# Nanobody replacements against a Paenibacillus terrigena monooxygenase

The target was the antibiotic biosynthesis monooxygenase of Paenibacillus terrigena, possibly a single domain of it. The site spanned parts of its helices, strands and loops, and the binder was a 118-residue nanobody (VHH).

Target sequence: MIVVTNTIQIRKGHGESIAERFQNPKGVHHMPGFISMELWLTQNLEECDEIKVNTTWENREAFDGWVKSDSFKQSHGDRNKAQAERSENTADGSEEGPIILGNKISMHTVLFTVDAEPVKA

Starting nanobody: QVQLVQSGGGLVQAGGSLRLSCAASVRLSSDTVMGWYRQAPGKQRELVADIDDDGSAHYADSGKGRFTISRDNAKNTVYLQMNRLKPEDTAVYYCHAYRLFFPSEQAWGQGTQVTVSS

All structures and binding changes here were computed, and none was checked by experiment. Each candidate was built on the baseline, the best design up to that point, and compared with it. Replacements are always in the binder, and numbering runs sequentially along each chain rather than following an antibody scheme.

## S104V

S104, in CDR3, only grazed target N103. Replacing it with valine was predicted to disfavor binding. V104 packed on target G102, but the pose shifted, and binder F102 and W108 lost contact with target I105 and P98, respectively. A branched side chain may have been awkward at this point in the loop.

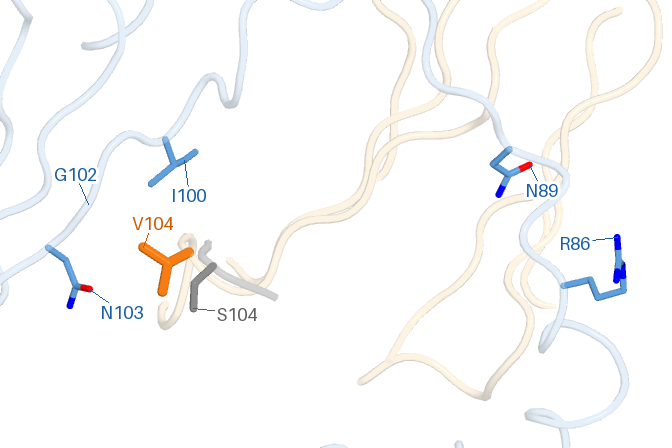
S104V near target G102 and N103, with the old side chain gray, the new one orange and target residues blue. These views use one predicted model apiece and draw its polar contacts as dashes; the text goes by what most predictions agree on, which may be fewer bonds.

## L100Y and Q106M

In CDR3, L100 packed on target R21 and F22, while Q106 brushed target P98. The candidate carrying L100Y and Q106M fell far below the baseline in predicted binding. It could not be placed reliably on the target, so its contacts offered no explanation. Tyrosine may have crowded the leucine's space, but the methionine could also have contributed.

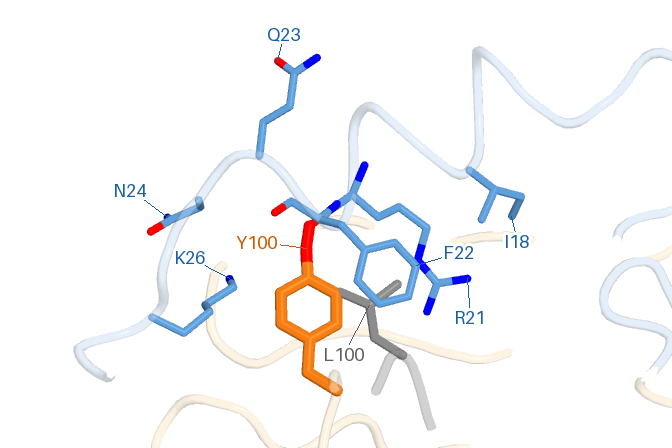
L100Y with target I18, R21, F22 and K26.

## D54S and L100V

D54, in CDR2, hydrogen-bonded to target N24 and formed a salt bridge with target K26; L100 lay against target R21 and F22. With D54S and L100V, predicted engagement was reduced. In a shifted pose, S54 lost the salt bridge and hardly reached N24, while V100 kept both partners. The missing charge, the shorter hydrophobic side chain or both could have been responsible.

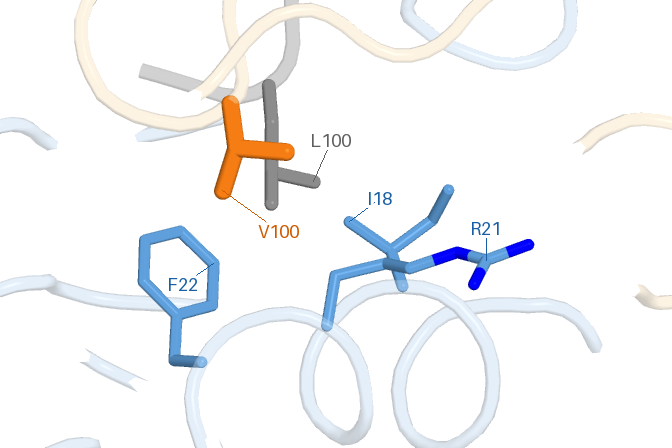
L100V with target I18, R21 and F22.

## V26Q and Y98W

V26, in CDR1, made only glancing contact with target Q74, and Y98, in CDR3, packed on target I100. Combining V26Q and Y98W probably gave a better binder, according to the prediction, and this became the baseline.

Q26 packed on target K73 and hydrogen-bonded to its backbone, while the larger W98 ring reached target I18 as well as I100. The pose shifted, bringing binder V2 and L28 onto target F72 and binder S29 onto target D70, although binder V33 left target R21. The added grip on the target's D70–K73 loop plausibly helped, but neither replacement could be credited alone.

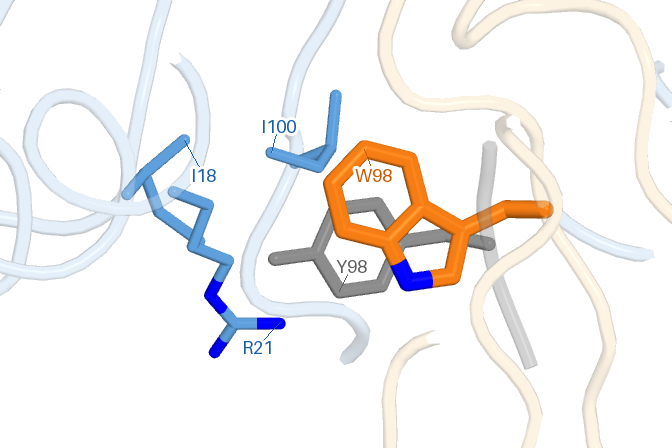
Y98W with target I18, R21 and I100.

## D50Y and E105R

D50, in CDR2, formed a salt bridge with target R21, and E105, in CDR3, packed on target F72. Modelling suggested that D50Y with E105R severely hindered recognition. Y50 packed on target I18 and R21 but could not pair charges, and R105 moved to target Q74. As the pose changed, binder Q26, L28 and S29 lost their packing on the D70–K73 loop. Both that and the broken salt bridge were likely costs.

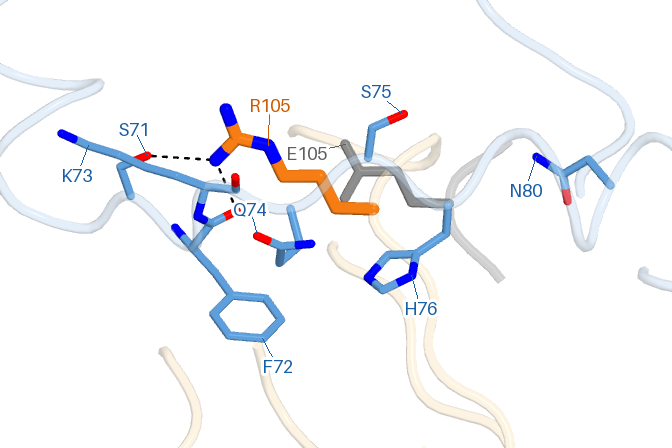
E105R with target F72, K73 and Q74.

## L100I

In the baseline, L100 touched target R21, F22 and K26. L100I alone produced a loss of predicted affinity. The isoleucine kept F22 and K26 but missed R21, and binder Q26 stopped packing on target K73. Since the two side chains are isomers, shape apparently mattered here in addition to hydrophobicity.

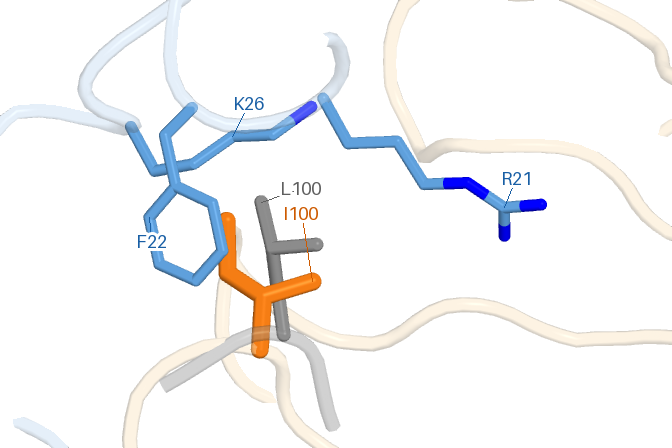
L100I with target R21, F22 and K26.

## S29R and D31Q

In CDR1, S29 rested on target D70 and D31 on target K26. Together, S29R and D31Q were predicted to strongly disfavor binding. R29 formed no salt bridge with D70 and only skimmed target Q74, while Q31 stayed on K26. The binder shifted, and its V2, Q26 and L28 lost their packing on target F72 and K73. The long arginine may have displaced CDR1, though removing an acid beside K26 could also have hurt.

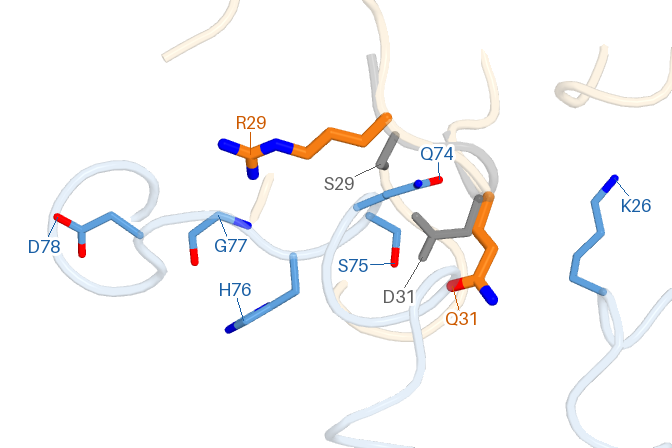
S29R and D31Q near target K26 and Q74, with the old binder laid onto the new pose.

## D54E and E105V

D54 bonded to target N24 and K26, and E105 lay on target F72. The candidate with D54E and E105V underperformed the baseline in predicted binding. E54 preserved both interactions, whereas V105 had no stable partner. In the altered pose, binder F102 reached F72 and binder V33 and S56 reached target R21, but binder V2, Q26 and L28 lost their packing on F72 and K73. That exchange seemed unfavorable, although it could not be traced to one replacement.

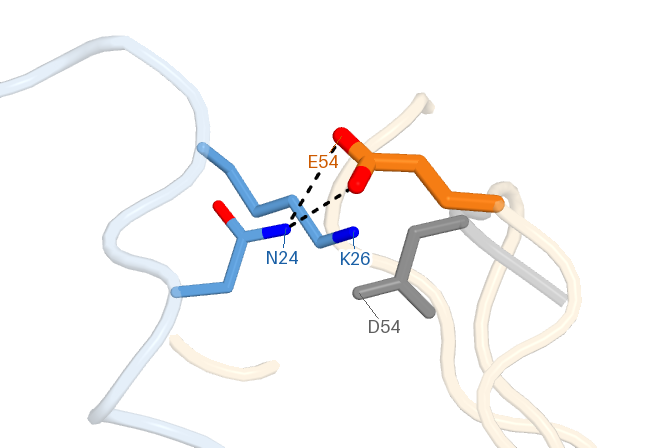
D54E with target N24 and K26.

## Q106K

Q106 lightly touched target F72 and Q83. Q106K left predicted engagement comparable, and the baseline was kept. K106 still grazed F72, and binder Q26 lost its packing on target K73. The position was probably too peripheral for the added charge to matter much.

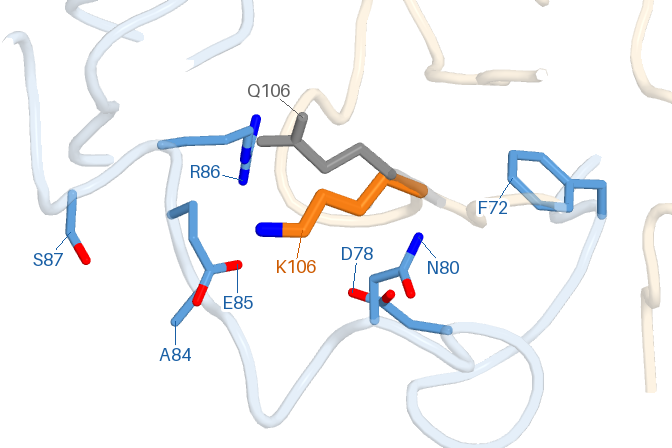
Q106K with target F72, D78 and E85.

## D50E and R99S

D50 paired with target R21. R99, in CDR3, hydrogen-bonded to the backbone of target D70 and packed on target S71 and F72. With D50E and R99S, the prediction pointed to a much worse binder. E50 kept the salt bridge, but S99 merely brushed target Q74. The pose moved, and binder V2, Q26 and L28 again lost their packing. Removing the arginine was the likelier cause, though the longer acid may have contributed.

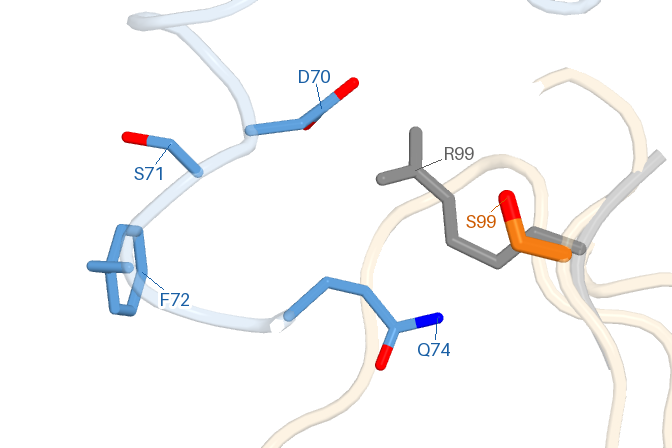
R99S with target D70, S71, F72 and Q74.

## S29P

S29 packed only on target D70. Modelling suggested that S29P enhanced recognition, and it was carried into the baseline. P29 lay against target D70, S71 and F72, and binder R27 gained a salt bridge with D70. Binder S30 gave up its hydrogen bonds to D70, and binder Q26 its packing on target K73. Proline's compact ring and restricted backbone probably settled CDR1 against this loop well enough to outweigh those losses.

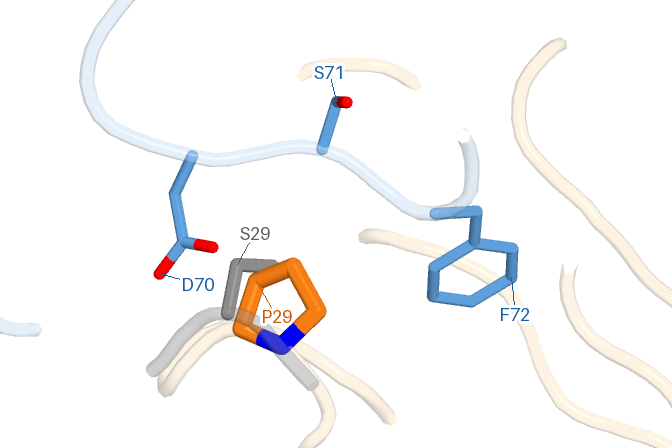
S29P with target D70, S71 and F72.

## R99I

R99 still hydrogen-bonded to the target D70 backbone and packed on target F72. R99I caused a large drop in predicted affinity. I99 held no lasting contact, the pose shifted, and binder L28, P29 and S30 each lost an interaction. A hydrophobic side chain apparently could not substitute for arginine's reach and hydrogen-bond donors.

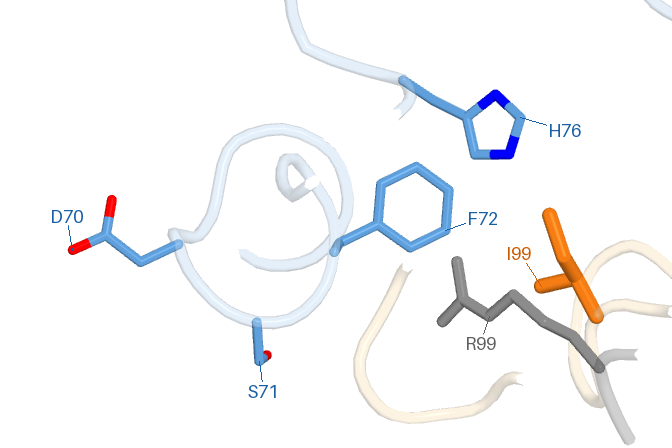
R99I with target D70, S71 and F72.

## S104G

S104 sat at the edge of contact with target N103. S104G had a neutral influence on predicted binding and was not kept. G104 grazed N103 just as serine had. Taken with the valine result, this suggested that smallness mattered more here than the hydroxyl.

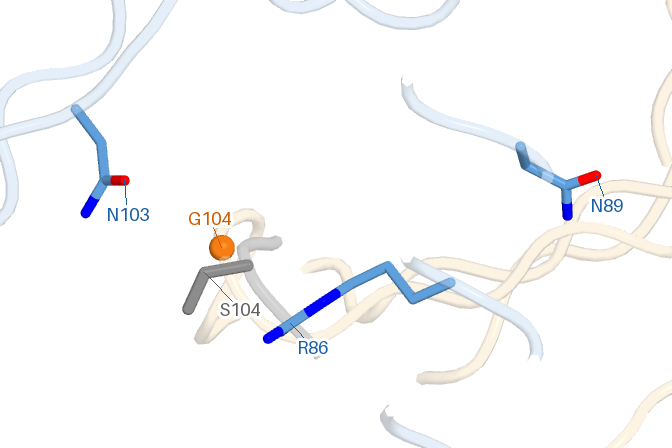
S104G with target R86, N89 and N103.

## P29L and L100E

P29 covered target D70, S71 and F72, while L100 packed on target R21, F22 and K26. The candidate bearing P29L and L100E was predicted to bind far less well than the baseline. No dependable pose emerged, so contacts could not explain the result. Losing proline's rigidity and placing a charge against F22 were both plausible causes.

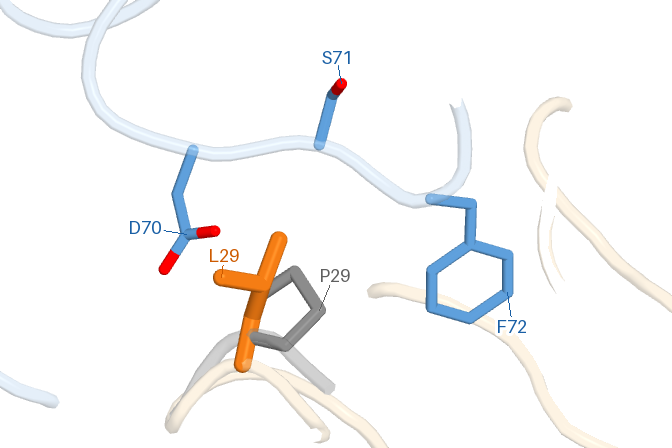
P29L near target D70, S71 and F72, with the variant laid onto the earlier design's pose.

## S56N and H58I

In CDR2, S56 had no persistent target contact, and H58 packed on target R21. With S56N and H58I, predicted engagement was about the same, so neither was adopted. The N56 backbone hydrogen-bonded to R21, and both I58 and binder D52 packed on it. These additions may have been minor, or the two replacements may have offset each other.

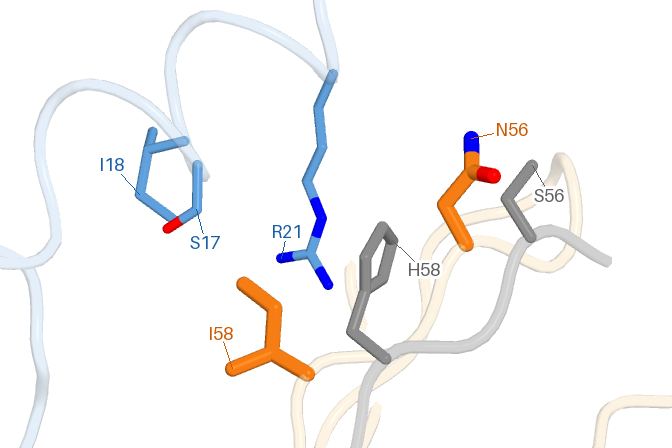
S56N and H58I with target S17, I18 and R21.

## R99G

R99 linked CDR3 to target D70 and F72. R99G was computed to give a much worse binder. G99 made no stable contact, and a new hydrogen bond from the binder S104 backbone to target N103 did not compensate. With no notable shift in pose, this supported a direct role for the arginine side chain, although glycine may also have loosened the loop.

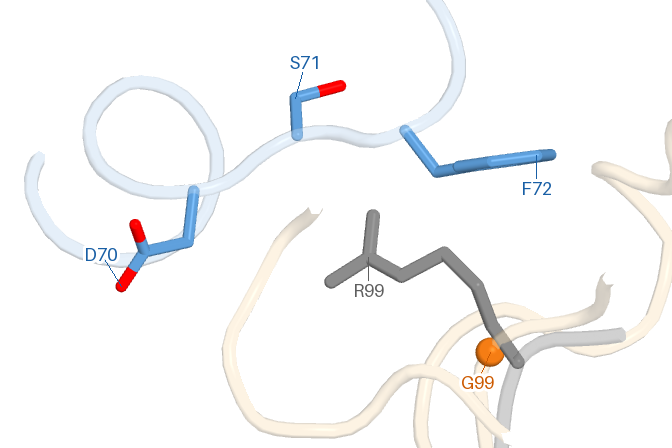
R99G with target D70, S71 and F72.

## P29S and E105D

P29 packed on target D70, S71 and F72, and E105 packed on F72 and hydrogen-bonded to its backbone. Modelling indicated that P29S with E105D hindered recognition. S29 touched only D70, binder R27 lost its salt bridge there, and binder D31 came close to the like-charged D70. D105 traded the hydrogen bond for a salt bridge with target R79. The result fitted proline's earlier benefit, though the shorter acid's share was unknown.

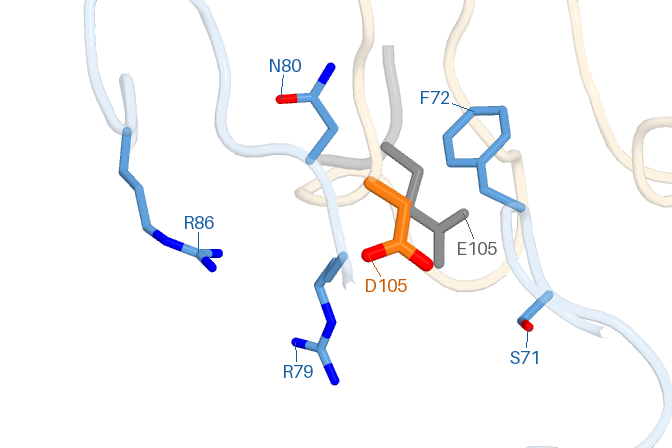
E105D with target S71, F72 and R79.

## H58I and W98Y

H58 packed on target R21, and W98 on target I18 and I100. H58I with W98Y, which restored the original tyrosine, yielded a gain in predicted affinity and became the baseline.

I58 spanned target S17 and R21, while Y98 kept only target I100. Binder D52 and S56 gained contacts with R21, and binder D53 packed on target K26. The smaller ring may have let CDR2 sit closer. Since H58I had been neutral alongside S56N, the gain could be assigned only to the pair.

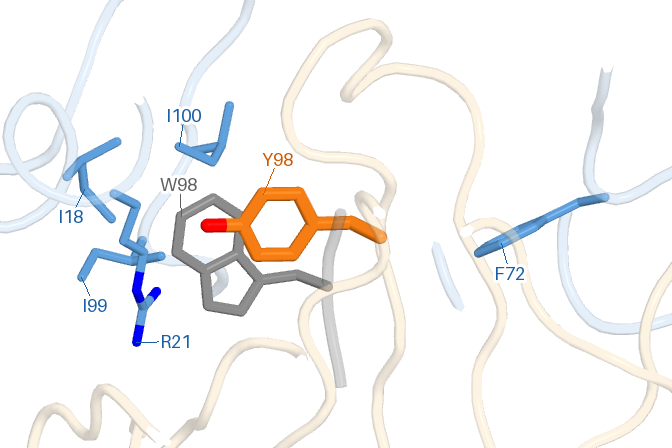
W98Y with target I18, R21 and I100.

## Y98A and L100F

Y98 lay on target I100, and L100 on target R21 and F22. Together, Y98A and L100F were predicted to disfavor binding sharply. A98 only brushed target F72, and F100 kept F22 but lost R21. The pose shifted, breaking the hydrogen bond from binder Y37 to the target I99 backbone and loosening CDR2. A gap at position 98 and excess bulk at 100 could each have contributed.

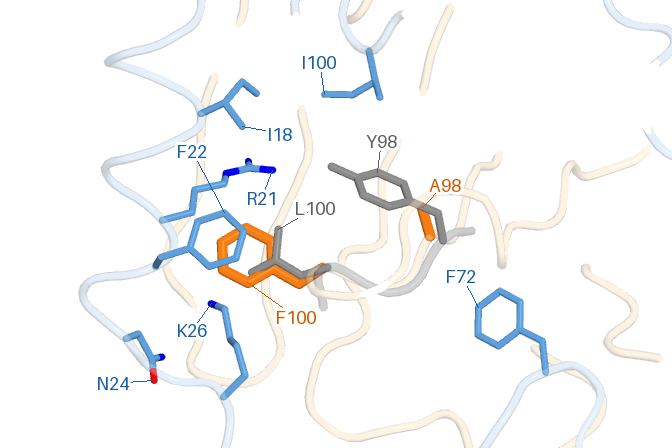
Y98A and L100F with target R21, F22, F72 and I100.

## Overall best design

The best design carried V26Q, S29P and H58I. It was predicted to bind far better than the starting nanobody, with a confidently modelled interface.

Final nanobody: QVQLVQSGGGLVQAGGSLRLSCAASQRLPSDTVMGWYRQAPGKQRELVADIDDDGSAIYADSGKGRFTISRDNAKNTVYLQMNRLKPEDTAVYYCHAYRLFFPSEQAWGQGTQVTVSS

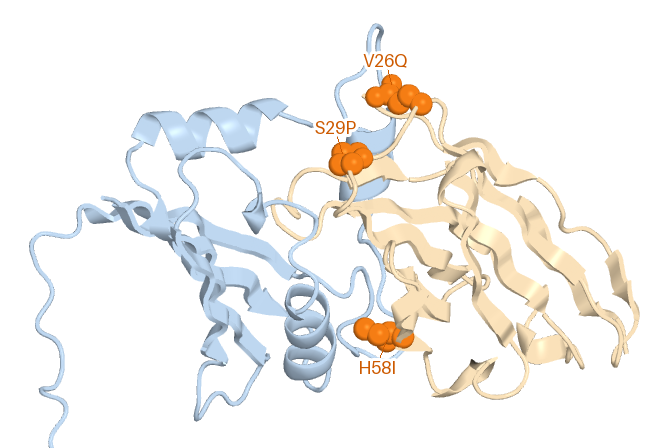
The final complex, with the target pale blue, the binder pale orange and side chains differing from the start as orange spheres.

## What the predictions favored

At the center, binder F101 nestled among target F22, P25, K26, V28, M37, V53 and W66, flanked by binder F102 on target W66 and V67 and binder P103 on target I8, I100 and N103. These three were never varied, so their importance was inferred from contacts. Nearby, the predictions favored leucine at binder position 100, an aromatic ring at 98 and a small residue at 104.

The target's basic R21 and K26 suited the CDR2 acids D50, D52, D53 and D54, with binder I58 adding nonpolar packing. Its D70–F72 stretch suited arginine at binder position 99 and proline at 29, supported by binder V2, R27, L28 and E105. Binder Q26 arrived in a favorable pair but had no clear contact in the final model, and position 106 tolerated lysine.

The predictions argued most clearly against replacing R99, and also against isoleucine at 100 and valine at 104. Removing CDR2 acids, changing E105 or putting a long side chain at 29 also fared poorly, though each was tested only alongside another replacement.